The surface this minibinder covered was a patch of helices and neighbouring loops, with exposed hydrophobic side chains set among charged ones. It belonged to a probable succinyl-diaminopimelate desuccinylase from Gammaproteobacteria.

Target sequence: MNSTLSLTQKLLSFNTINPPGNEAECMQFLADYLKHKGFETKLHSFGEQRMNLLAWISGSKTGKPLGFTGHIDTVPLGKTPWKFDPFGHDIHGDKLYGRGVSDMKASIAAFIIACIQQQAALRNSTGVVLYLTGGEETGCDGAKALLAEEHVPEPGALIVGEPTNNYPIIGHKGALWLRCALKGKTAHGSMPSLGINAIYLAVDALGKIKDHSLGAPHPLMSSPTMNVSRIQGGENINSVPDYVHFDMDIRSVPNLPHQQISQQLAALLGESAVLTTLVDLPAVLTDEKHTWVRQVYQHCQALHQQPLEAKTMPYFTDASLLVPALGNPPCIVLGPGEPEQAHQTDEYCSIVKMEAAKTLYSKIISDWASA

Starting binder, 75 residues: MEKESRKIFKQLMDILEDISENIGDFTLAEIAALAEYFLEEAEDLDPDEYREILTSLIEVIDKKLEFEEGDEDED

Computed backbone of the complex, before any changes:
Amino acid sequence: MNSTLSLTQKLLSFNTINPPGNEAECMQFLADYLKHKGFETKLHSFGEQRMNLLAWISGSKTGKPLGFTGHIDTVPLGKTPWKFDPFGHDIHGDKLYGRGVSDMKASIAAFIIACIQQQAALRNSTGVVLYLTGGEETGCDGAKALLAEEHVPEPGALIVGEPTNNYPIIGHKGALWLRCALKGKTAHGSMPSLGINAIYLAVDALGKIKDHSLGAPHPLMSSPTMNVSRIQGGENINSVPDYVHFDMDIRSVPNLPHQQISQQLAALLGESAVLTTLVDLPAVLTDEKHTWVRQVYQHCQALHQQPLEAKTMPYFTDASLLVPALGNPPCIVLGPGEPEQAHQTDEYCSIVKMEAAKTLYSKIISDWASA
Amino acid sequence: MEKESRKIFKQLMDILEDISENIGDFTLAEIAALAEYFLEEAEDLDPDEYREILTSLIEVIDKKLEFEEGDEDED
């Protein structure tokens, strides 16, 4: 497995569909492969057959290494039958097919091969660190567990290998998922005035939520959004219900921190509403003027043969957890694969663009080693 | 073996045909990056097959150069 394509095909052969994830076998393969190629490796279990991998090449220079992060878990196949075996790694023309090829096993393979090819340069630099995670698709479970370990190295810059068709992305929206619980008082349904109906408390709360503005839009990410996605309550038809909850999916922007959103909603809903955080993944944004970001953009502009504007994306990555916990490095989302192919039936990645990503990563590594 | 060599040759030719049919989907720099991959994969091919791969890659590059000249003239 000396090519990006062959390593990608090997990674696709592992069923890492989450849930349940089953990342351990794939991570053990990667640890053994990388160790044989001259990396240091450290495996970290975070559940039954759940595994993260930290891998690095130590450099001779003092300073923070170049970082790369990627997840090896994938999403379920859906209900539509696949035309190409999701674990078969079939090639048809320029397309490699398989669940996870675009999201995001191809970028992991491409970055690894670029590191192997640049190994001498990396050893004469500050080095490189790979944060290879499981559990990303269910709310960054692996990244959370990785960060609970002692002495996780801080990178000087971070690449997130999610599929961007090799376009650089300088940030993404956050995700704040909240549960609002409302408590009433039971009573016999024939005597409702003796109780406090929790469903009617939820109607009042939802009325306030429906028209609430979270805040101003962000110049690069547009408006934050809030969607009530679930409501549940009541036990039996002849009783006044004493409990209801509803769930809110909030997509945030950097100028509206999650703590501020929670405080707004607590004030709006009052003391009777109990807010519980289900998911807290902050927005990520890097200054487009950062020297490293401009160097990455230079290579991407050469690849695409056009000037490129700063862009963001609406979905979260492990960067929400890794960036703030690891010293706020500049962060770019950059990987092969079509964003539209992520999570789709008959997912594919272009072999040409996969190899272009390896070359792009190699140039980024070369710049890092020269600094 | 001989069966594996023939499979590799067919795969490389299929990639080139697909690129050629969809030339607007790729930049010259993306196609150029493929050359390194092709040299590595074609290492053990029969000399005539190796020559055919290189000839076909050159033809795809020439097609892309013509496509970009036409595209640049169009605004």
């Amino acid at each position: 497995m000396n090519s990006t394509l062959s390593l990608t095909q090997k990674l696709l052969s592992f069923n890492t569909i989450n849930p349940p994830g089953n990342e351990a076998e794939c991570m053990q393969f990667l640890a053994d492969y990388l160790k044989h190629k001259g990396f240091e490796t450290k495996l970290h279990s975070f559940g039954e057959q759940r595994m993260n991998l930290l891998a690095w090449i130590s450099g001779s220079k003092t300073g923070k290494p170049l970082g790369f992060t990627g997840h090896i878990d994938t999403v379920p196949l859906g209900k539509t039958p696949w035309k190409f075996d999701p674990f078969g790694h079939d090639i048809h023309g320029d397309k490699l097919y398989g669940r996870g090829v675009s999201d995001m096993k191809a970028s992991i393979a491409a970055f690894i091969i670029a590191c192997i090819q640049q190994q001498a340069a990396l050893r004469n630099s500050t080095g490189v660190v790979l944060y290879l995670t499981g559990g990303e698709e269910t709310g960054c479970d692996g990244a959370k567990a990785l960060l609970a370990e002692e002495h996780v190295p801080e990178p000087g810059a971070l690449i997130v290998g999610e599929p961007t068709n090799n376009y650089p992305i300088i940030g993404h929206k956050g995700a704040l998922w909240l549960r609002c619980a409302l408590k009433g008082k039971t009573a016999h349904g024939s005597m409702p005035s003796l109780g406090i109906n929790a469903i009617y408390l939820a109607v009042d709360a939802l009325g306030k939520i429906k028209d609430h503005s979270l805040g101003a839009p962000h110049p690069l990410m547009s408006s934050p959004t809030m969607n009530v996605s679930r409501i549940q309550g009541g036990e039996n038809i002849n009783s006044v219900p004493d409990y209801v909850h509803f769930d809110m999916d909030i997509r945030s922007v950097p100028n509206l921190p999650h703590q501020q959103i929670s405080q707004q909603l607590a004030a709006l809903l009052g003391e009777s509403a109990v807010l519980t955080t289900l998911v807290d993944l902050p927005a990520v944004l890097t200054d487009e003027k950062h020297t490293w970001v401009r160097q990455v953009y230079q290579h991407c502009q050469a690849l695409h043969q056009q000037p490129l504007e700063a862009k963001t994306m609406p979905y979260f990555t492990d960067a929400s957890l890794l960036v703030p916990a690891l010293g706020n490095p500049p962060c770019i989302v950059l990987g092969p694969g079509e964003p539209e192919q992520a999570h789709q039936t008959d997912e594919y990645c272009s072999i040409v663009k996969m190899e272009a990503a390896k070359t792009l990563y190699s140039k980024i590594i070369s710049d890092w080693a020269s600094a | 073996m001989e069966k594996e060599s023939r499979k590799i040759f067919k795969q490389l030719m299929d990639i080139l045909e697909d690129i050629s049919e969809n030339i607007g989907d790729f930049t010259l720099a993306e196609i150029a990056a493929l050359a390194e991959y092709f040299l590595e994969e074609a290492e053990d091919l029969d000399p005539d097959e190796y020559r055919e791969i290189l000839t076909s890659l050159i033809e795809v590059i020439d097609k892309k150069l013509e496509f970009e000249e036409g595209d640049e003239d169009e605004d």

Every structure and binding effect here was computed, not measured.

At the start, the binder's first helix lay against target G93, D94, K95, I351 and V352. The following loop set binder F26 against target D94, V352 and K353, and the second helix ran across target L303, A356, E355 and L5. Each trial mutated the best design so far, the incumbent, and was compared with it.

Trial 1 scored A29P/Y50K, written here as A29→P/Y50→K, against the starting design, and its predicted binding was judged better. Binder A29 had touched target L303; proline kept that contact and added Q305, although binder L28 lost its backbone hydrogen bond to Q305. Proline often suits the first turn of a helix and may have steadied this one. Position 50 had no steady target contact either way, but the mutations were not tested separately. Both were carried forward.

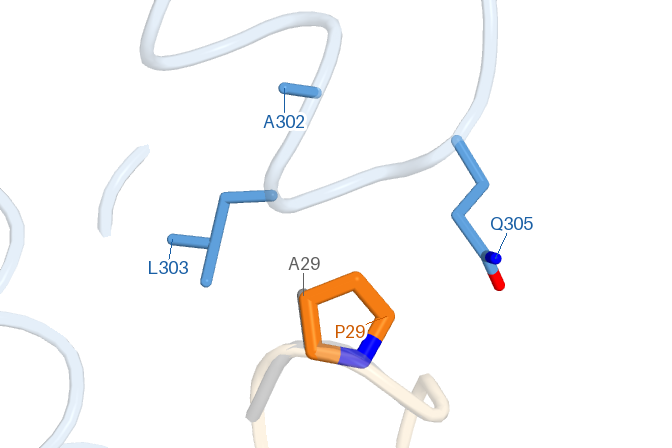
Binder A29→P beside target A302, L303 and Q305, with the old side chain gray, the new one orange and target residues blue. In every panel, a dashed line is a polar contact in that particular model; only those that persist from model to model count as bonds in the text.

With I15→K/Y37→F/E41→K/E68→M engineered in for trial 2, the target was predicted to find the binder a far looser partner. Binder I15 had rested on target I351, and Y37 on target S3, L5 and E355, while E41 and E68 were peripheral. The variant could not be placed reliably, leaving its contacts unknown. A charged lysine at the hydrophobic I351 contact was a plausible culprit.

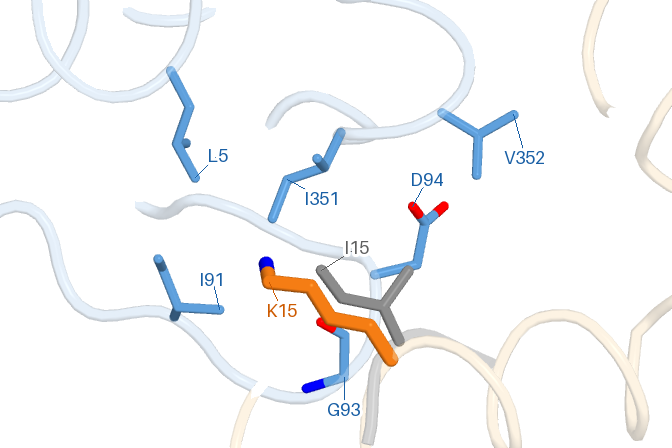
Binder I15→K, overlaid on the earlier pose, near target G93, D94, I351 and V352.

Trial 3, D18→L/I31→W/E36→A, amounted to a large downgrade in predicted binding. No trustworthy complex emerged. Binder D18 had hydrogen-bonded to the backbone of target D94, and binder E36 had formed a salt bridge with target K358; neither replacement side chain could do that. Tryptophan may also have been too bulky where I31 had only grazed target V352.

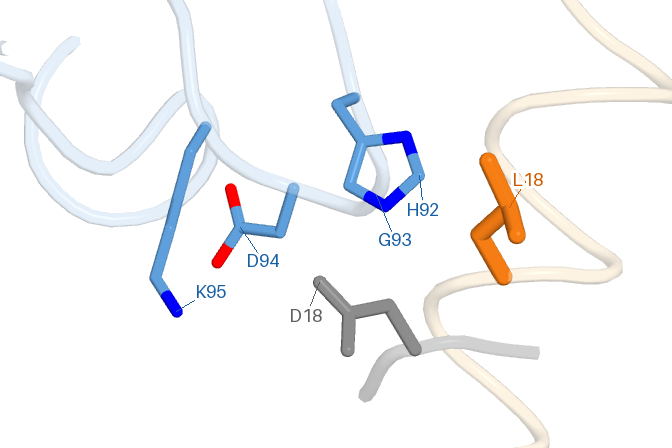
Binder D18→L beside target H92, G93, D94 and K95.

In trial 4, I19→M/P29→E/E40→R in the binder weakened modelled binding. Methionine still met target V352, and glutamate still met target L303 and Q305. However, where binder E40 had brushed target Q117, arginine sat near the positive target K358. That repulsion, or trading proline for a charge beside a leucine, could have explained the loss.

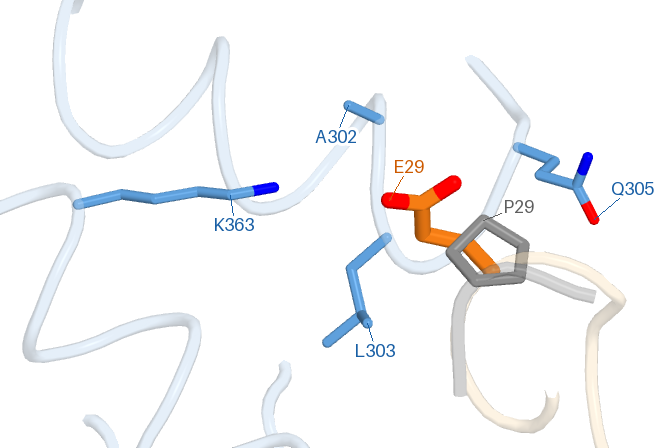
Binder P29→E with target A302, L303, Q305 and K363.

Trial 5 weighed D14→L/D18→G/P29→F against the incumbent, and its computed binding was judged far worse. Glycine gave up D18's packing on target G93 and D94 and its hydrogen bond to the D94 backbone, and probably loosened the helix too. Binder L14 stayed marginal. Binder F29 added target A302 to its neighbours, but that did not rescue the combination.

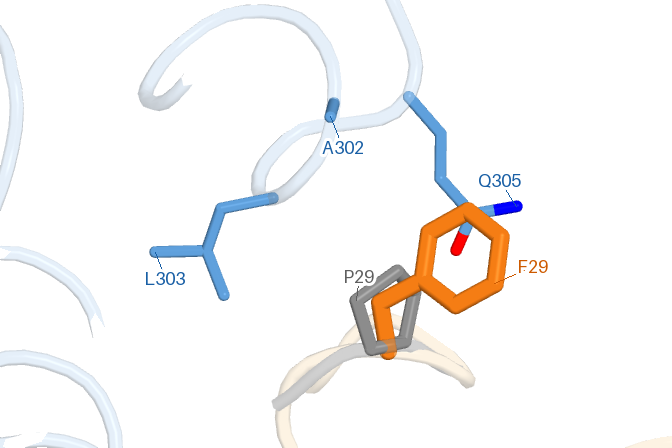
Binder P29→F next to target A302, L303 and Q305.

Given I19→F/P29→F/E30→R/Y37→N in trial 6, the binder was expected to make a much looser partner. It had no dependable bound arrangement. Binder E30 had lain against target L303, K353 and A356, so arginine may have been repelled by the lysine. Asparagine also removed the ring that had covered target L5.

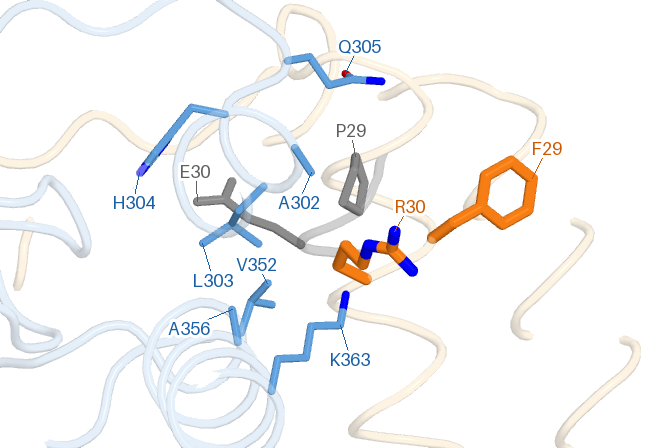
Binder E30→R and P29→F, overlaid on the earlier pose, near target L303, Q305, V352 and A356.

Trial 7, Q11→I/I15→L/I19→V, counted as an upgrade to predicted binding. Binder position 11 still touched target I91, now with a matching hydrophobic side chain. Binder L15 kept target I351 and also reached G93 and D94, while position 19 shifted from target V352 to D94. Together they seemed to fit the first helix more closely to the target loop, and this variant became the incumbent.

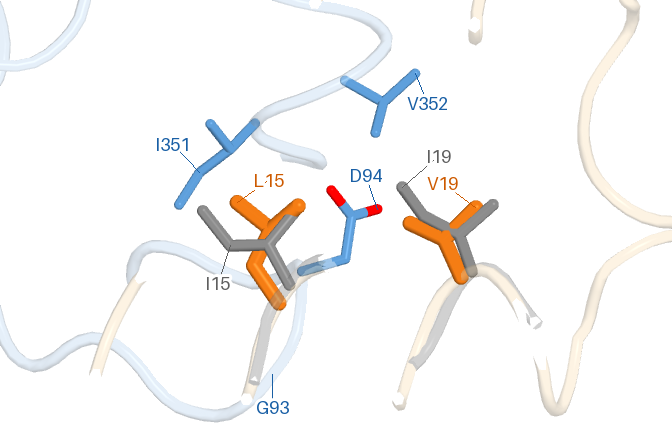
Binder I15→L and I19→V with target G93, D94, I351 and V352.

In trial 8, L15→Q/E30→Q weakened predicted binding to the target. Binder Q15 kept leucine's neighbours and even added a hydrogen bond to target D94. But binder Q30 retained only target L303, losing K353 and A356, and binder D25 lost its backbone hydrogen bond to K353. The new polar contact apparently could not repay those losses and the cost of burying an amide.

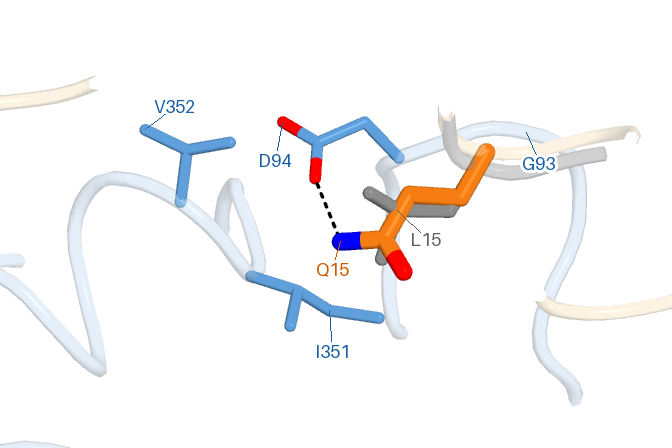
Binder L15→Q among target G93, D94, I351 and V352.

Trial 9 compared E17→A/A33→I/F67→Y with the incumbent, and its modelled binding was judged about equivalent. Binder I33 kept alanine's contacts with target E355 and A356 and extended to T359, while positions 17 and 67 stayed off the interface. Salt bridges formed to target K95 and K353, but the one to K358 went, as did some packing by binder E30. Gains and losses may have cancelled, and the incumbent stayed.

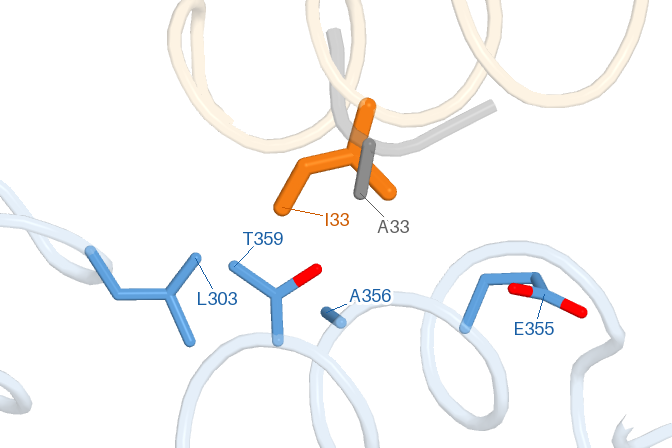
Binder A33→I near target L303, E355, A356 and T359.

Once L15→Y/D18→T/I31→W/E68→H was built in for trial 10, the target was expected to find a far looser partner. No convincing placement was found. Tyrosine may have overfilled the space binder L15 occupied between target G93, D94 and I351, and threonine may have missed D18's hydrogen bond. As in trial 3, replacing D18 came together with W31, so their effects could not be separated.

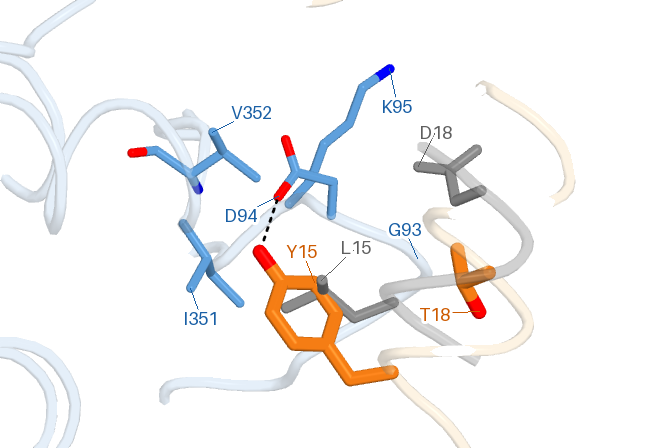
Binder L15→Y and D18→T beside target G93, D94, K95, I351 and V352.

Trial 11, T27→I/P29→V/Y37→P, was a steep downgrade to computed binding, with no reliable complex to inspect. Binder T27 had hydrogen-bonded to the backbone of target L303, which an isoleucine side chain could not do. Proline at 37 removed an aromatic contact and, unlike proline at 29, fell mid-helix, where it probably disrupted the backbone.

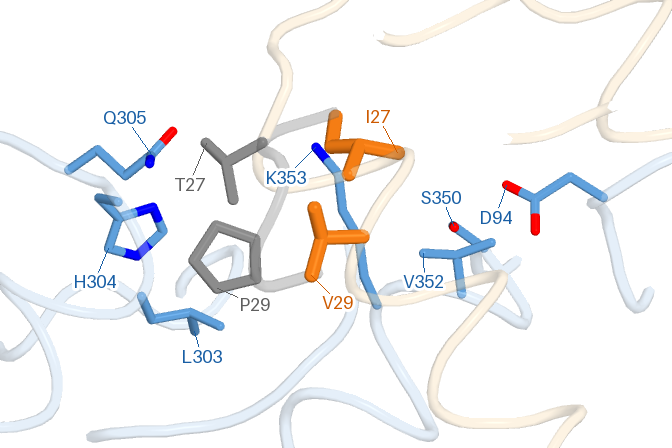
Binder P29→V and T27→I, overlaid on the earlier pose, near target L303, H304, Q305 and K353.

In trial 12, P29→A/A33→I left predicted binding about as it was, and was not kept. Binder A29 touched target L303 and Q305 as proline had, and binder L28 regained its backbone hydrogen bond to Q305. Binder I33 again reached target T359, and the salt bridge to target K358 again disappeared. Proline therefore looked dispensable, at least alongside I33.

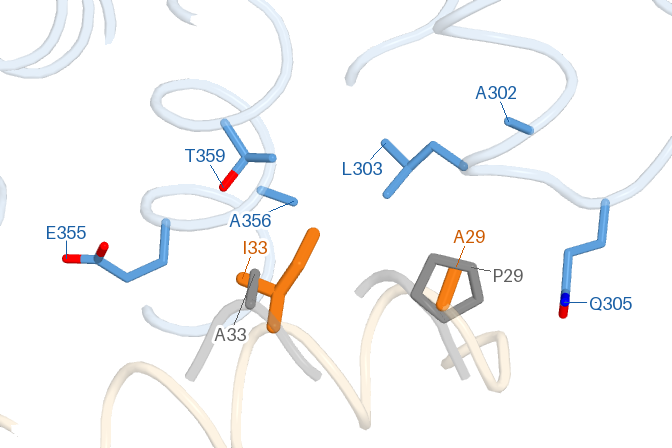
Binder A33→I and P29→A with target L303, Q305, E355, A356 and T359.

Trial 13 set L34→Y/Y37→L/E40→W/E43→D against the incumbent, and its predicted binding came out roughly equivalent. Binder Y34 stayed on target V352, while binder L37 kept target L5 and exchanged S3 and E355 for I351. Binder W40 traded a hydrogen bond with target Q117 for packing on N2 and S3, and binder D43 made no lasting contact. This end of the interface seemed tolerant, but nothing was carried forward.

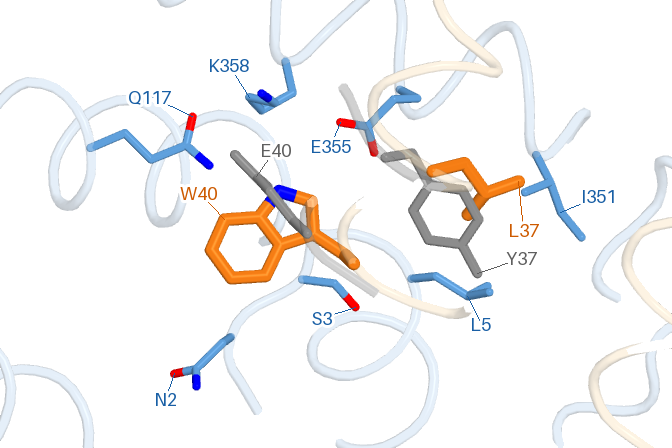
Binder Y37→L and E40→W near target N2, S3, L5, Q117, I351 and E355.

With L15→I/E30→Y/A33→R installed in trial 14, the binder was modelled as a much looser partner, and its position on the target was uncertain. Isoleucine at 15 had been accommodated in earlier designs, so suspicion fell on the other mutations. Binder E30 and A33 had both sat against target A356, where tyrosine and arginine may have been too large.

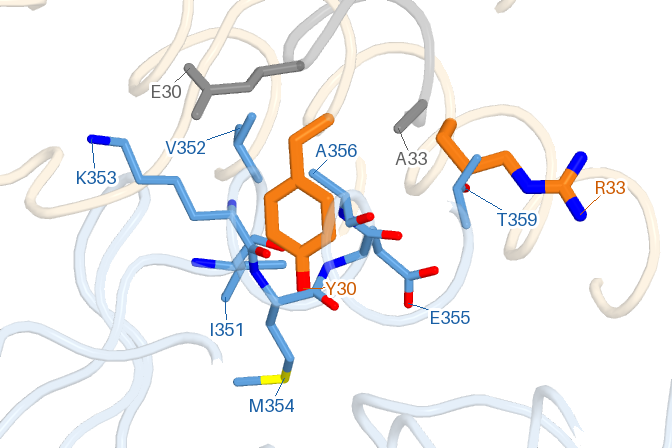
Binder E30→Y and A33→R, overlaid on the earlier pose, near target V352, K353, E355, A356 and T359.

Trial 15, F26→Y/A33→I/Y37→F/A42→T, registered as an upgrade to predicted binding and was kept. Binder Y26 preserved the ring's contacts with target D94, V352 and K353 and added a hydrogen bond to D94. Binder F37 held target L5 and E355 while swapping S3 for I351, and binder I33 reached target T359. Binder T42 stayed off the interface, E30 lost some packing, and E36 lost its salt bridge. Since I33 had appeared in two neutral variants, the aromatic changes were likelier contributors, though neither was isolated.

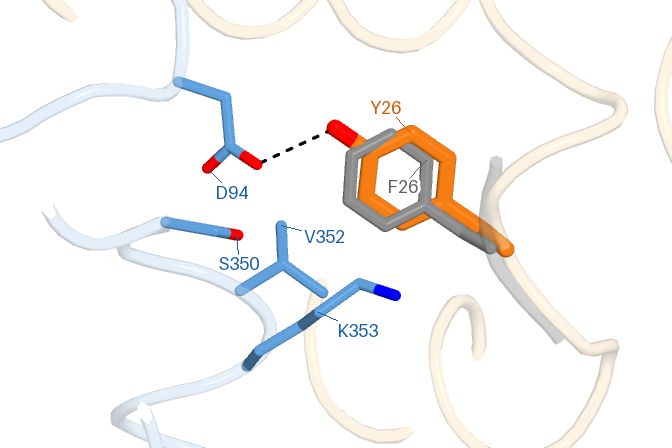
Binder F26→Y beside target D94, S350, V352 and K353.

That variant was the best overall, combining the mutations of trials 1, 7 and 15. Its predicted binding was far better than the starting design's, and its interface was modelled with confidence.

Final binder: MEKESRKIFKILMDLLEDVSENIGDYTLPEIAILAEFFLEETEDLDPDEKREILTSLIEVIDKKLEFEEGDEDED

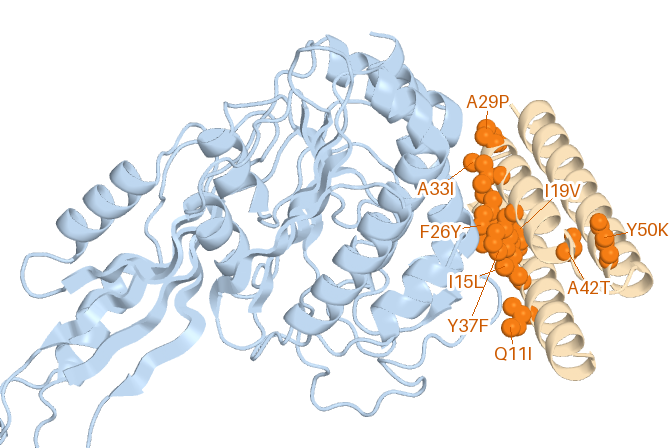
The whole final complex, with the target pale blue, the binder pale orange and side chains that differ from the start as orange spheres.

For this target, the predictions favored moderate hydrophobic side chains framed by well-placed polar ones. On the binder's first helix, that meant aliphatic residues at 11, 15 and 19, facing target I91, G93, D94 and I351, plus aspartate at 18 to bond with the D94 backbone. In the binder's loop, they favored tyrosine at 26 against target D94 and threonine at 27 against the target L303 backbone. The second helix fared best with proline or alanine at 29, glutamate at 30 near target K353, alanine or isoleucine at 33, and hydrophobic or aromatic residues at 34 and 37 over target V352, L5 and I351.

The disfavored changes always came in combinations, so each remained only a suspect: polar or bulky residues at binder position 15, replacement of D18, T27 or E30, tryptophan at 31, arginine at 33 or 40, and asparagine or proline at 37.